The target was a DUF4258 domain-containing protein from Planctomycetia, possibly a single domain of it.

Target sequence: MPWFEFFWTPEIEQHVAEHGVTVEQFEYVVMTSVAREFSHSNSQNTVAKGYDQTGRWLICVYEMIDTMTVLPVTAYEPTEE

Starting nanobody: QVQLVESGGGVVQPGRSLRLSCAASGFTSDNAIMGWYRQAPGKQRELVAYISSRGGSTRYADSVKGRFTISRDNSKNTMYLQMNSLKPEDTAVYYCARLDFDGDPKRYWGQGTQVTVSS

In silico complex, binder last:
């Protein structure tokens, strides 16, 4: 594990889709990432970095809203070589 | 200017009810998730409930399920938290939160309203 529930809403799903990221890609990266960074600031965000199922490098930003539940916030493919 | 203003907090006896309101002003879109957080003295801020922009999706902390109900009325730009069967452990400052999805996601906080449950 990790093993998570994801709290998707239409707003979040639409937002990540505007960056070319599907629900499945987001969830895969969050569940398989070995590189997670939690912000100690007021943002409460966690950043997971990893490759999706197709080999794209993604940054997925989320908040843990309880011990097992992820609130997705944003995702993007960084503009790097 | 954007603003979130909480109201409805107070001192009540265990088993009683309160209804919190969060009035939003200055926001140009309804494309936002809204929610309630709470913070008890000496503890970290915790999620209480979230609600989607149209109200069709809600999420509650396990400690409040079955007792609290989140709702919103977009015609009044106001979100509500109905708190029934209040317990001393619900004592906290309750904060309204808004997460906007116009452009880069931005999170906004209200000033907080105190809820005290004590006999």
């Amino acid at each position: 594990m990790p093993w998570f529930e994801f709290f998707w809403t239409p707003e979040i799903e639409q937002h990540v889709a505007e960056h070319g990221v599907t629900v499945e890609q987001f969830e895969y990266v969050v569940m398989t990432s070995v590189a997670r960074e939690f912000s100690h600031s007021n943002s409460q965000n966690t950043v997971a970095k990893g490759y999706d199922q197709t080999g794209r490098w993604l940054i997925c930003v989320y908040e843990m809203i309880d011990t097992m539940t992820v609130l997705p916030v944003t995702a993007y493919e960084p503009t790097e070589e | 200017q954007v603003q979130l203003v909480e109201s409805g907090g107070g001192v009540v006896q265990p088993g009683r009810s309160l209804r919190l309101s969060c009035a939003a002003s200055g926001f140009t879109s309804d494309n936002a998730i809204m929610g309630w957080y709470r913070q008890a003295p000496g503890k970290q801020r915790e999620l209480v409930a979230y609600i989607s922009s149209r109200g069709g999706s809600t999420r509650y902390a396990d400690s409040v399920k079955g007792r609290f109900t989140i709702s919103r009325d977009n015609s009044k730009n106001t979100m509500y938290l109905q708190m029934n069967s209040l317990k001393p452990e619900d004592t906290a400052v309750y904060y309204c939160a808004r997460l906007d999805f116009d452009g880069d996601p931005k999170r906004y906080w209200g000033q907080g309203t105190q809820v005290t449950v004590s006999s």

The site combined a helix bearing E11, I12 and H15, the adjoining loop residue T9, and strands bearing F7, E63, I65, L71 and V73. Numbering is sequential along each chain and follows no antibody scheme. Every structure and effect on binding described here was computed, not measured.

## Variant 1: S57E

Binder S57, in CDR2, lay against target F7. Its replacement by glutamate was predicted to be neutral, and the starting design remained the incumbent, the best so far. The glutamate only grazed target F7, T9 and P10, apparently finding no partner for its charge.

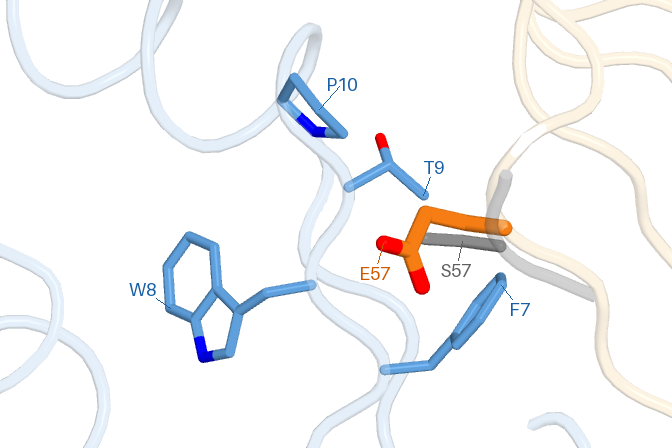
S57E near target F7, T9 and P10, with the old side chain gray, the new one orange and target residues blue. Each close-up shows one of several predicted models, with close polar atoms joined by dashes; some don't hold up in repeat predictions, and the text doesn't count them.

## Variant 2: P105L

In CDR3, binder P105 rested against target H15, V73 and T74. Predicted affinity decreased with leucine, which was discarded. The variant could not be placed reliably, but leucine may have been too bulky here.

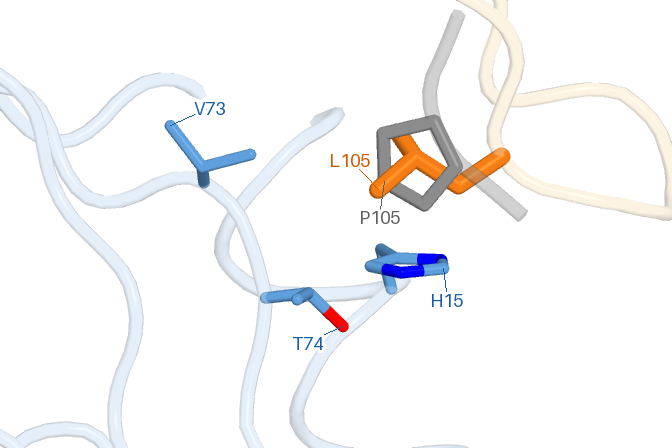
P105L beside target H15, V73 and T74.

## Variant 3: S52L

Binder S52 in CDR2 touched target T9. Leucine was expected to reduce affinity and was not kept. No dependable structure emerged, so crowding near target T9 was only a possible cause.

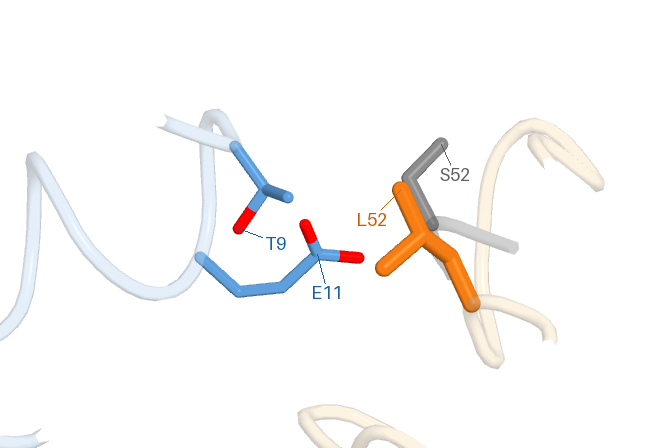
S52L with target T9 and E11.

## Variant 4: S53H+R54H

Binder S53 contacted target E11 and hydrogen-bonded to it through both backbone and side chain, while its CDR2 neighbor R54 merely brushed it. The pair left predicted affinity about the same, and the incumbent stood.

H53 kept only the backbone bond, and H54 made no lasting contact. New contacts from binder F101 to target V73 and binder R107 to target N45 may have offset the losses.

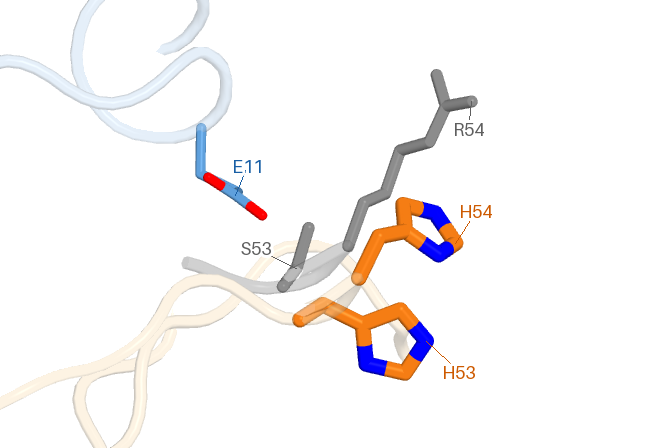
S53H+R54H beside target E11.

## Variant 5: P105H

Histidine replaced the CDR3 proline that met target H15, V73 and T74. This was predicted to be deleterious, so proline stayed. The new contacts were uncertain, but together with leucine the result suggested limited room.

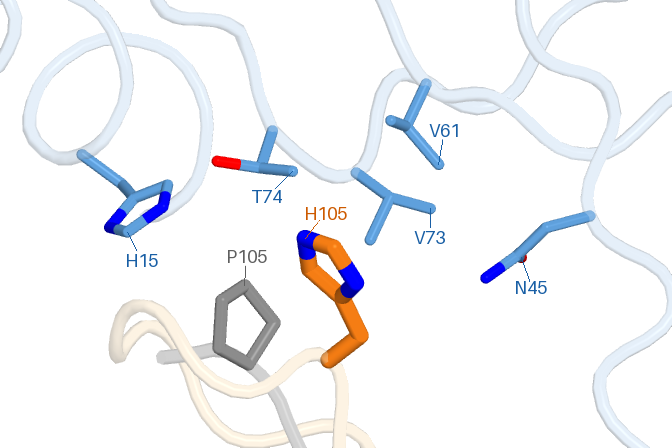
P105H laid onto the incumbent's pose, near target H15, V73 and T74.

## Variant 6: S52N+L99W

Binder S52 adjoined target T9, and L99 in CDR3 lightly touched target L71 and V73. Predicted affinity decreased, and both replacements were dropped. Each added bulk, but without a trustworthy pose or separate variants, neither could be blamed alone.

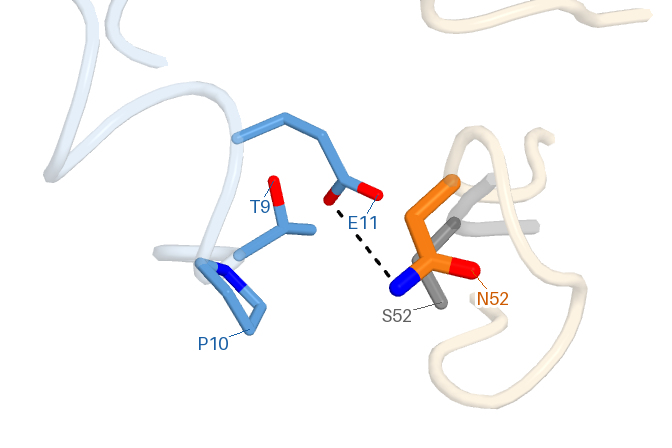
S52N near target T9, P10 and E11.

## Variant 7: F101N

The ring of binder F101, in CDR3, lay on the target helix at E11, I12 and H15. Asparagine was expected to reduce affinity greatly and was rejected. Its placement was unresolved, though a small amide probably could not replace the ring's broad nonpolar surface.

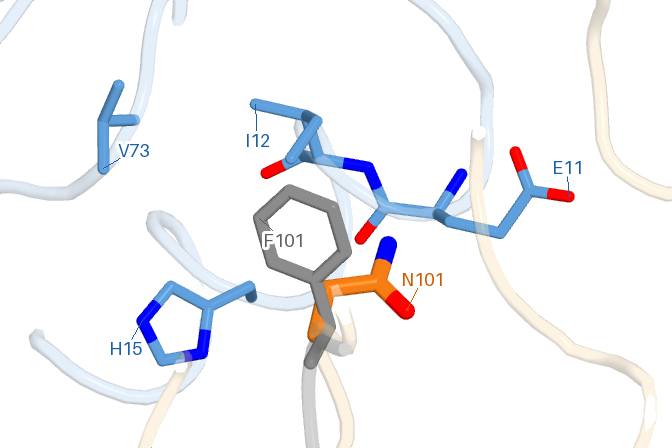
F101N with target E11, I12, H15 and V73.

## Variant 8: I33L+F101L

Binder I33 in CDR1 touched target T9 and L71, while F101 covered the helix. Together, the leucines were predicted to be neutral and were not adopted.

Both contacted target E11 and I12, and L101 formed a backbone hydrogen bond with target H15. Binder R107 and W109 also gained contacts with target N45 and Q44, respectively. Leucine plausibly preserved nonpolar contact that asparagine could not.

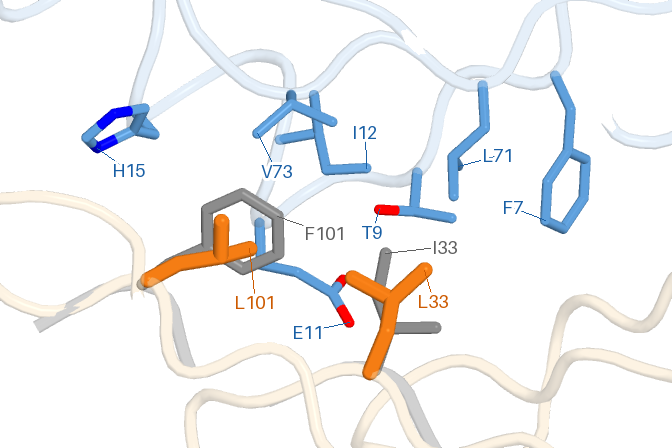
I33L+F101L among target T9, E11, I12, H15 and L71.

## Variant 9: S57I+F101L

These replacements altered binder S57, beside target F7, and F101, on the helix. Predicted affinity decreased, leaving the incumbent in place. No reliable model showed why: isoleucine may have been costly, or F101L may have carried a penalty that I33L had masked.

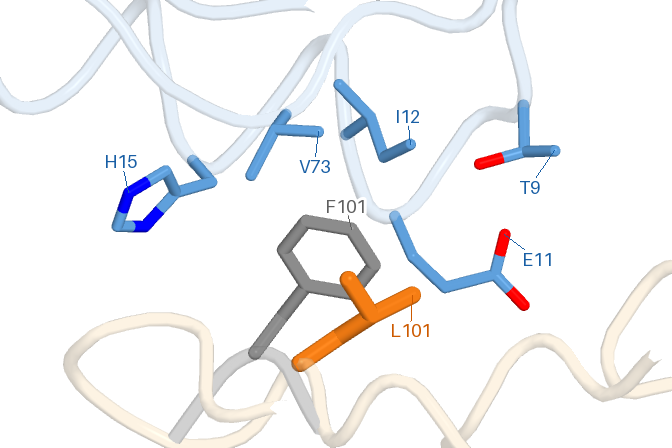
F101L near target E11, I12 and H15.

## Variant 10: R107G

Binder R107 in CDR3 formed a salt bridge with target E63. Glycine was predicted to be strongly deleterious and was discarded. The pose was uncertain, but losing the charge pair and loosening the loop were both plausible causes.

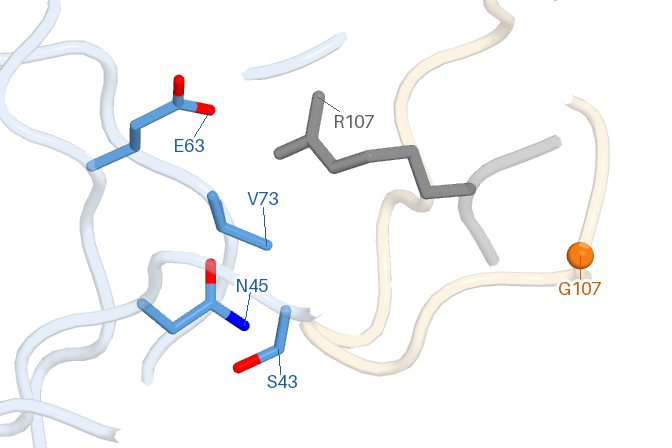
R107G laid onto the incumbent's pose, near target N45 and E63.

## Variant 11: R59T

Binder R59 in CDR2 made salt bridges with target E5 and D66, touched F7 and T69, and hydrogen-bonded to T69. Predicted affinity increased with threonine, and this variant became the incumbent.

T59 sat against target F7 and I65. Binder D62 gained a backbone hydrogen bond with target D66, while binder Y50 lost contact with target I65. A short, branched side chain may have suited this nonpolar patch better, since exposed salt bridges often barely repay the cost of shedding water.

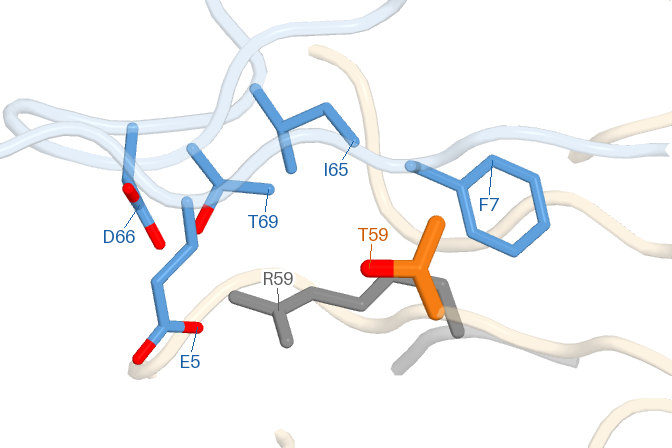
R59T with target E5, F7, I65, D66 and T69.

## Variant 12: P105A+K106Y

Binder P105 contacted target H15, V73 and T74, whereas its CDR3 neighbor K106 had no stable partner on the target. The pair was expected to enhance affinity and joined R59T in the incumbent.

A105 retained the contacts with target H15 and V73, Y106 made no steady contact, and binder S53 lost its side-chain bond to target E11. Alanine fitted the apparent size limit, but the contacts did not explain the gain or assign it to either replacement.

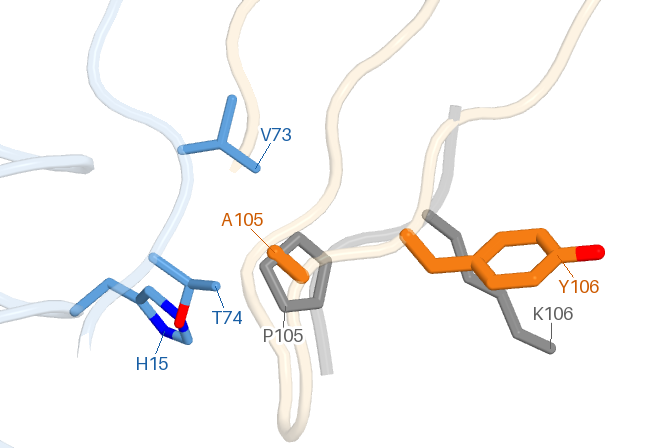
P105A+K106Y near target H15, V73 and T74.

## Variant 13: S53L

Binder S53 still touched target E11 and held a backbone hydrogen bond to it. Leucine was predicted to be beneficial and was carried forward.

L53 kept just the backbone bond, but binder S52 and the R54 backbone now also hydrogen-bonded to target E11, with R54 resting against it. Binder I33 lost contacts it had by then with target E11 and I12. The benefit probably came from CDR2 settling around the glutamate, rather than from direct leucine contacts.

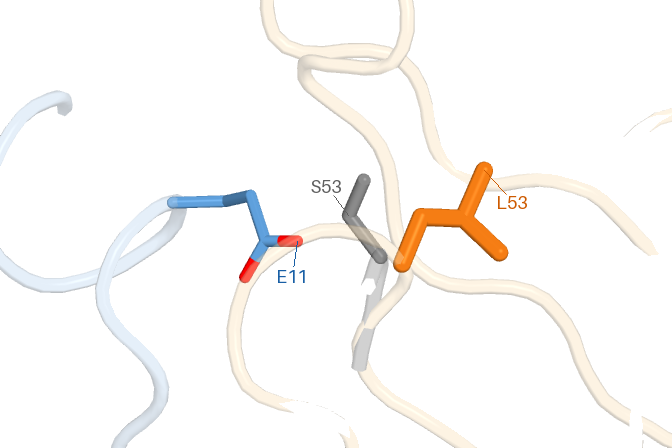
S53L beside target E11.

## Variant 14: G55Y+A105L

Binder G55 in CDR2 skimmed target P10 and E11, and A105 met target H15 and V73. Predicted affinity decreased sharply, and neither replacement was kept. No reliable pose was obtained. Crowding at position 105 would match the earlier variants, although tyrosine may have contributed too.

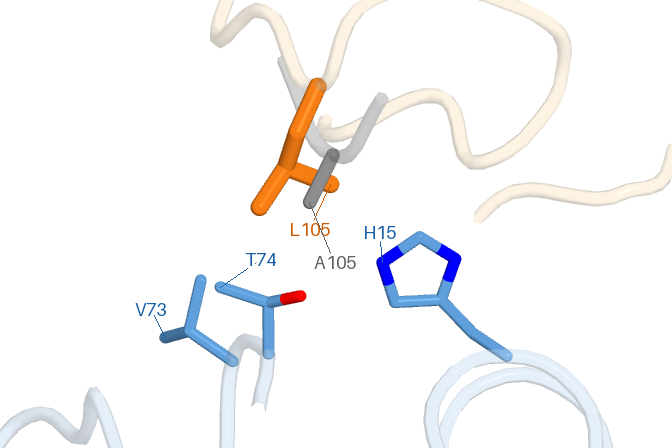
A105L with target H15, V73 and T74.

## Variant 15: F101L

Binder F101, still against target E11, I12 and H15, was now changed to leucine on its own. The replacement was expected to reduce affinity, so phenylalanine stayed.

L101 reached the same residues and added a backbone hydrogen bond with target H15, but binder A105 lost touch with that histidine. The larger, flat ring probably filled this region better.

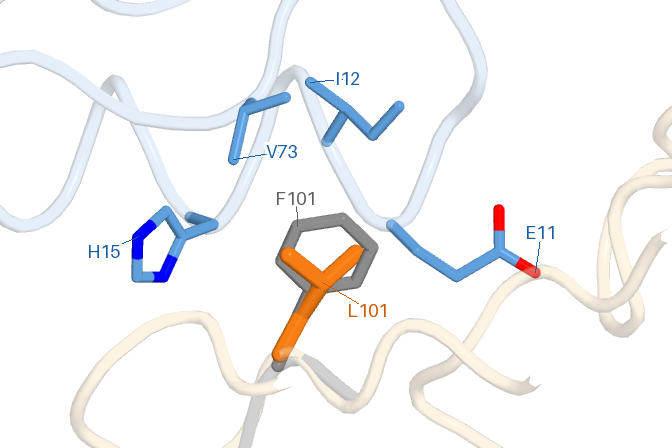
F101L among target E11, I12, H15 and V73.

## Variant 16: T59R

Binder T59, against target F7 and I65, was returned to arginine. The reversal was predicted to be strongly deleterious, and threonine was retained.

R59 touched both residues and regained its salt bridge with target E5 and hydrogen bond with T69, though not its bridge with D66. Binder A105 lost contact with target V73. The long side chain may have shifted the nanobody's seating, outweighing the added polar contacts.

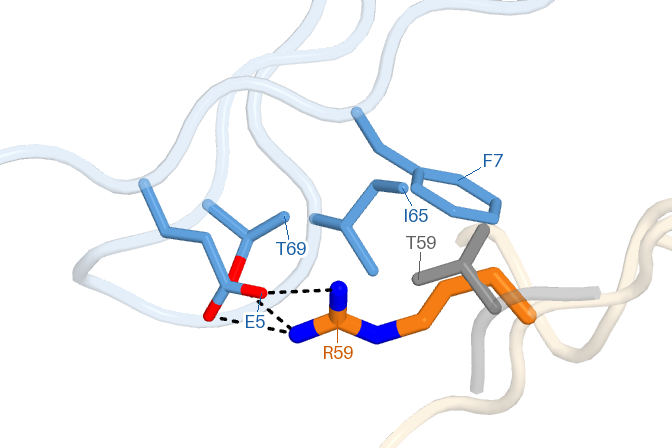
T59R with target E5, F7, I65 and T69.

## What the predictions favored

The best design was R59T+P105A+K106Y+S53L. Its predicted affinity was far above that of the starting nanobody, and its interface was modelled with moderate confidence.

Final nanobody: QVQLVESGGGVVQPGRSLRLSCAASGFTSDNAIMGWYRQAPGKQRELVAYISLRGGSTTYADSVKGRFTISRDNSKNTMYLQMNSLKPEDTAVYYCARLDFDGDAYRYWGQGTQVTVSS

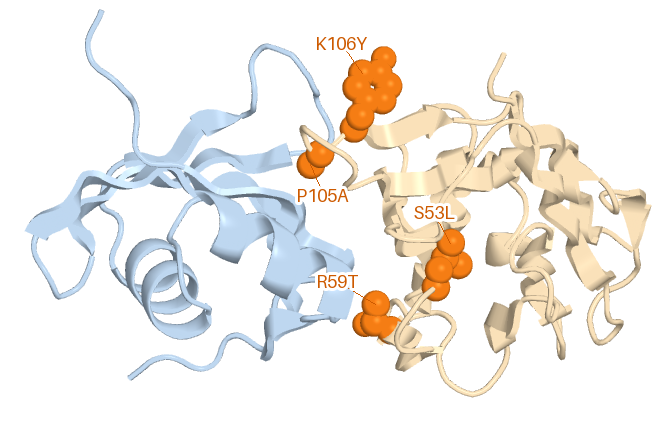
The whole final complex, with the target pale blue, the binder pale orange and side chains that differ from the start as orange spheres.

In CDR3, the predictions favored an aromatic F101 on the target helix, a positive R107 paired with target E63, and a compact residue at 105 against target H15 and V73. Alanine there was tested only alongside Y106. In CDR2, they favored a short, uncharged T59 on target F7 and I65, a small S52, and L53 in a loop that hydrogen-bonded to target E11. Binder framework residues Y37 and L47 met the target strand around E63 and I65 but were never varied.

The predictions argued against bulk at binder position 105, leucine at 52, a smaller or polar side chain at 101, glycine at 107, and arginine at 59, despite the salt bridges it could form.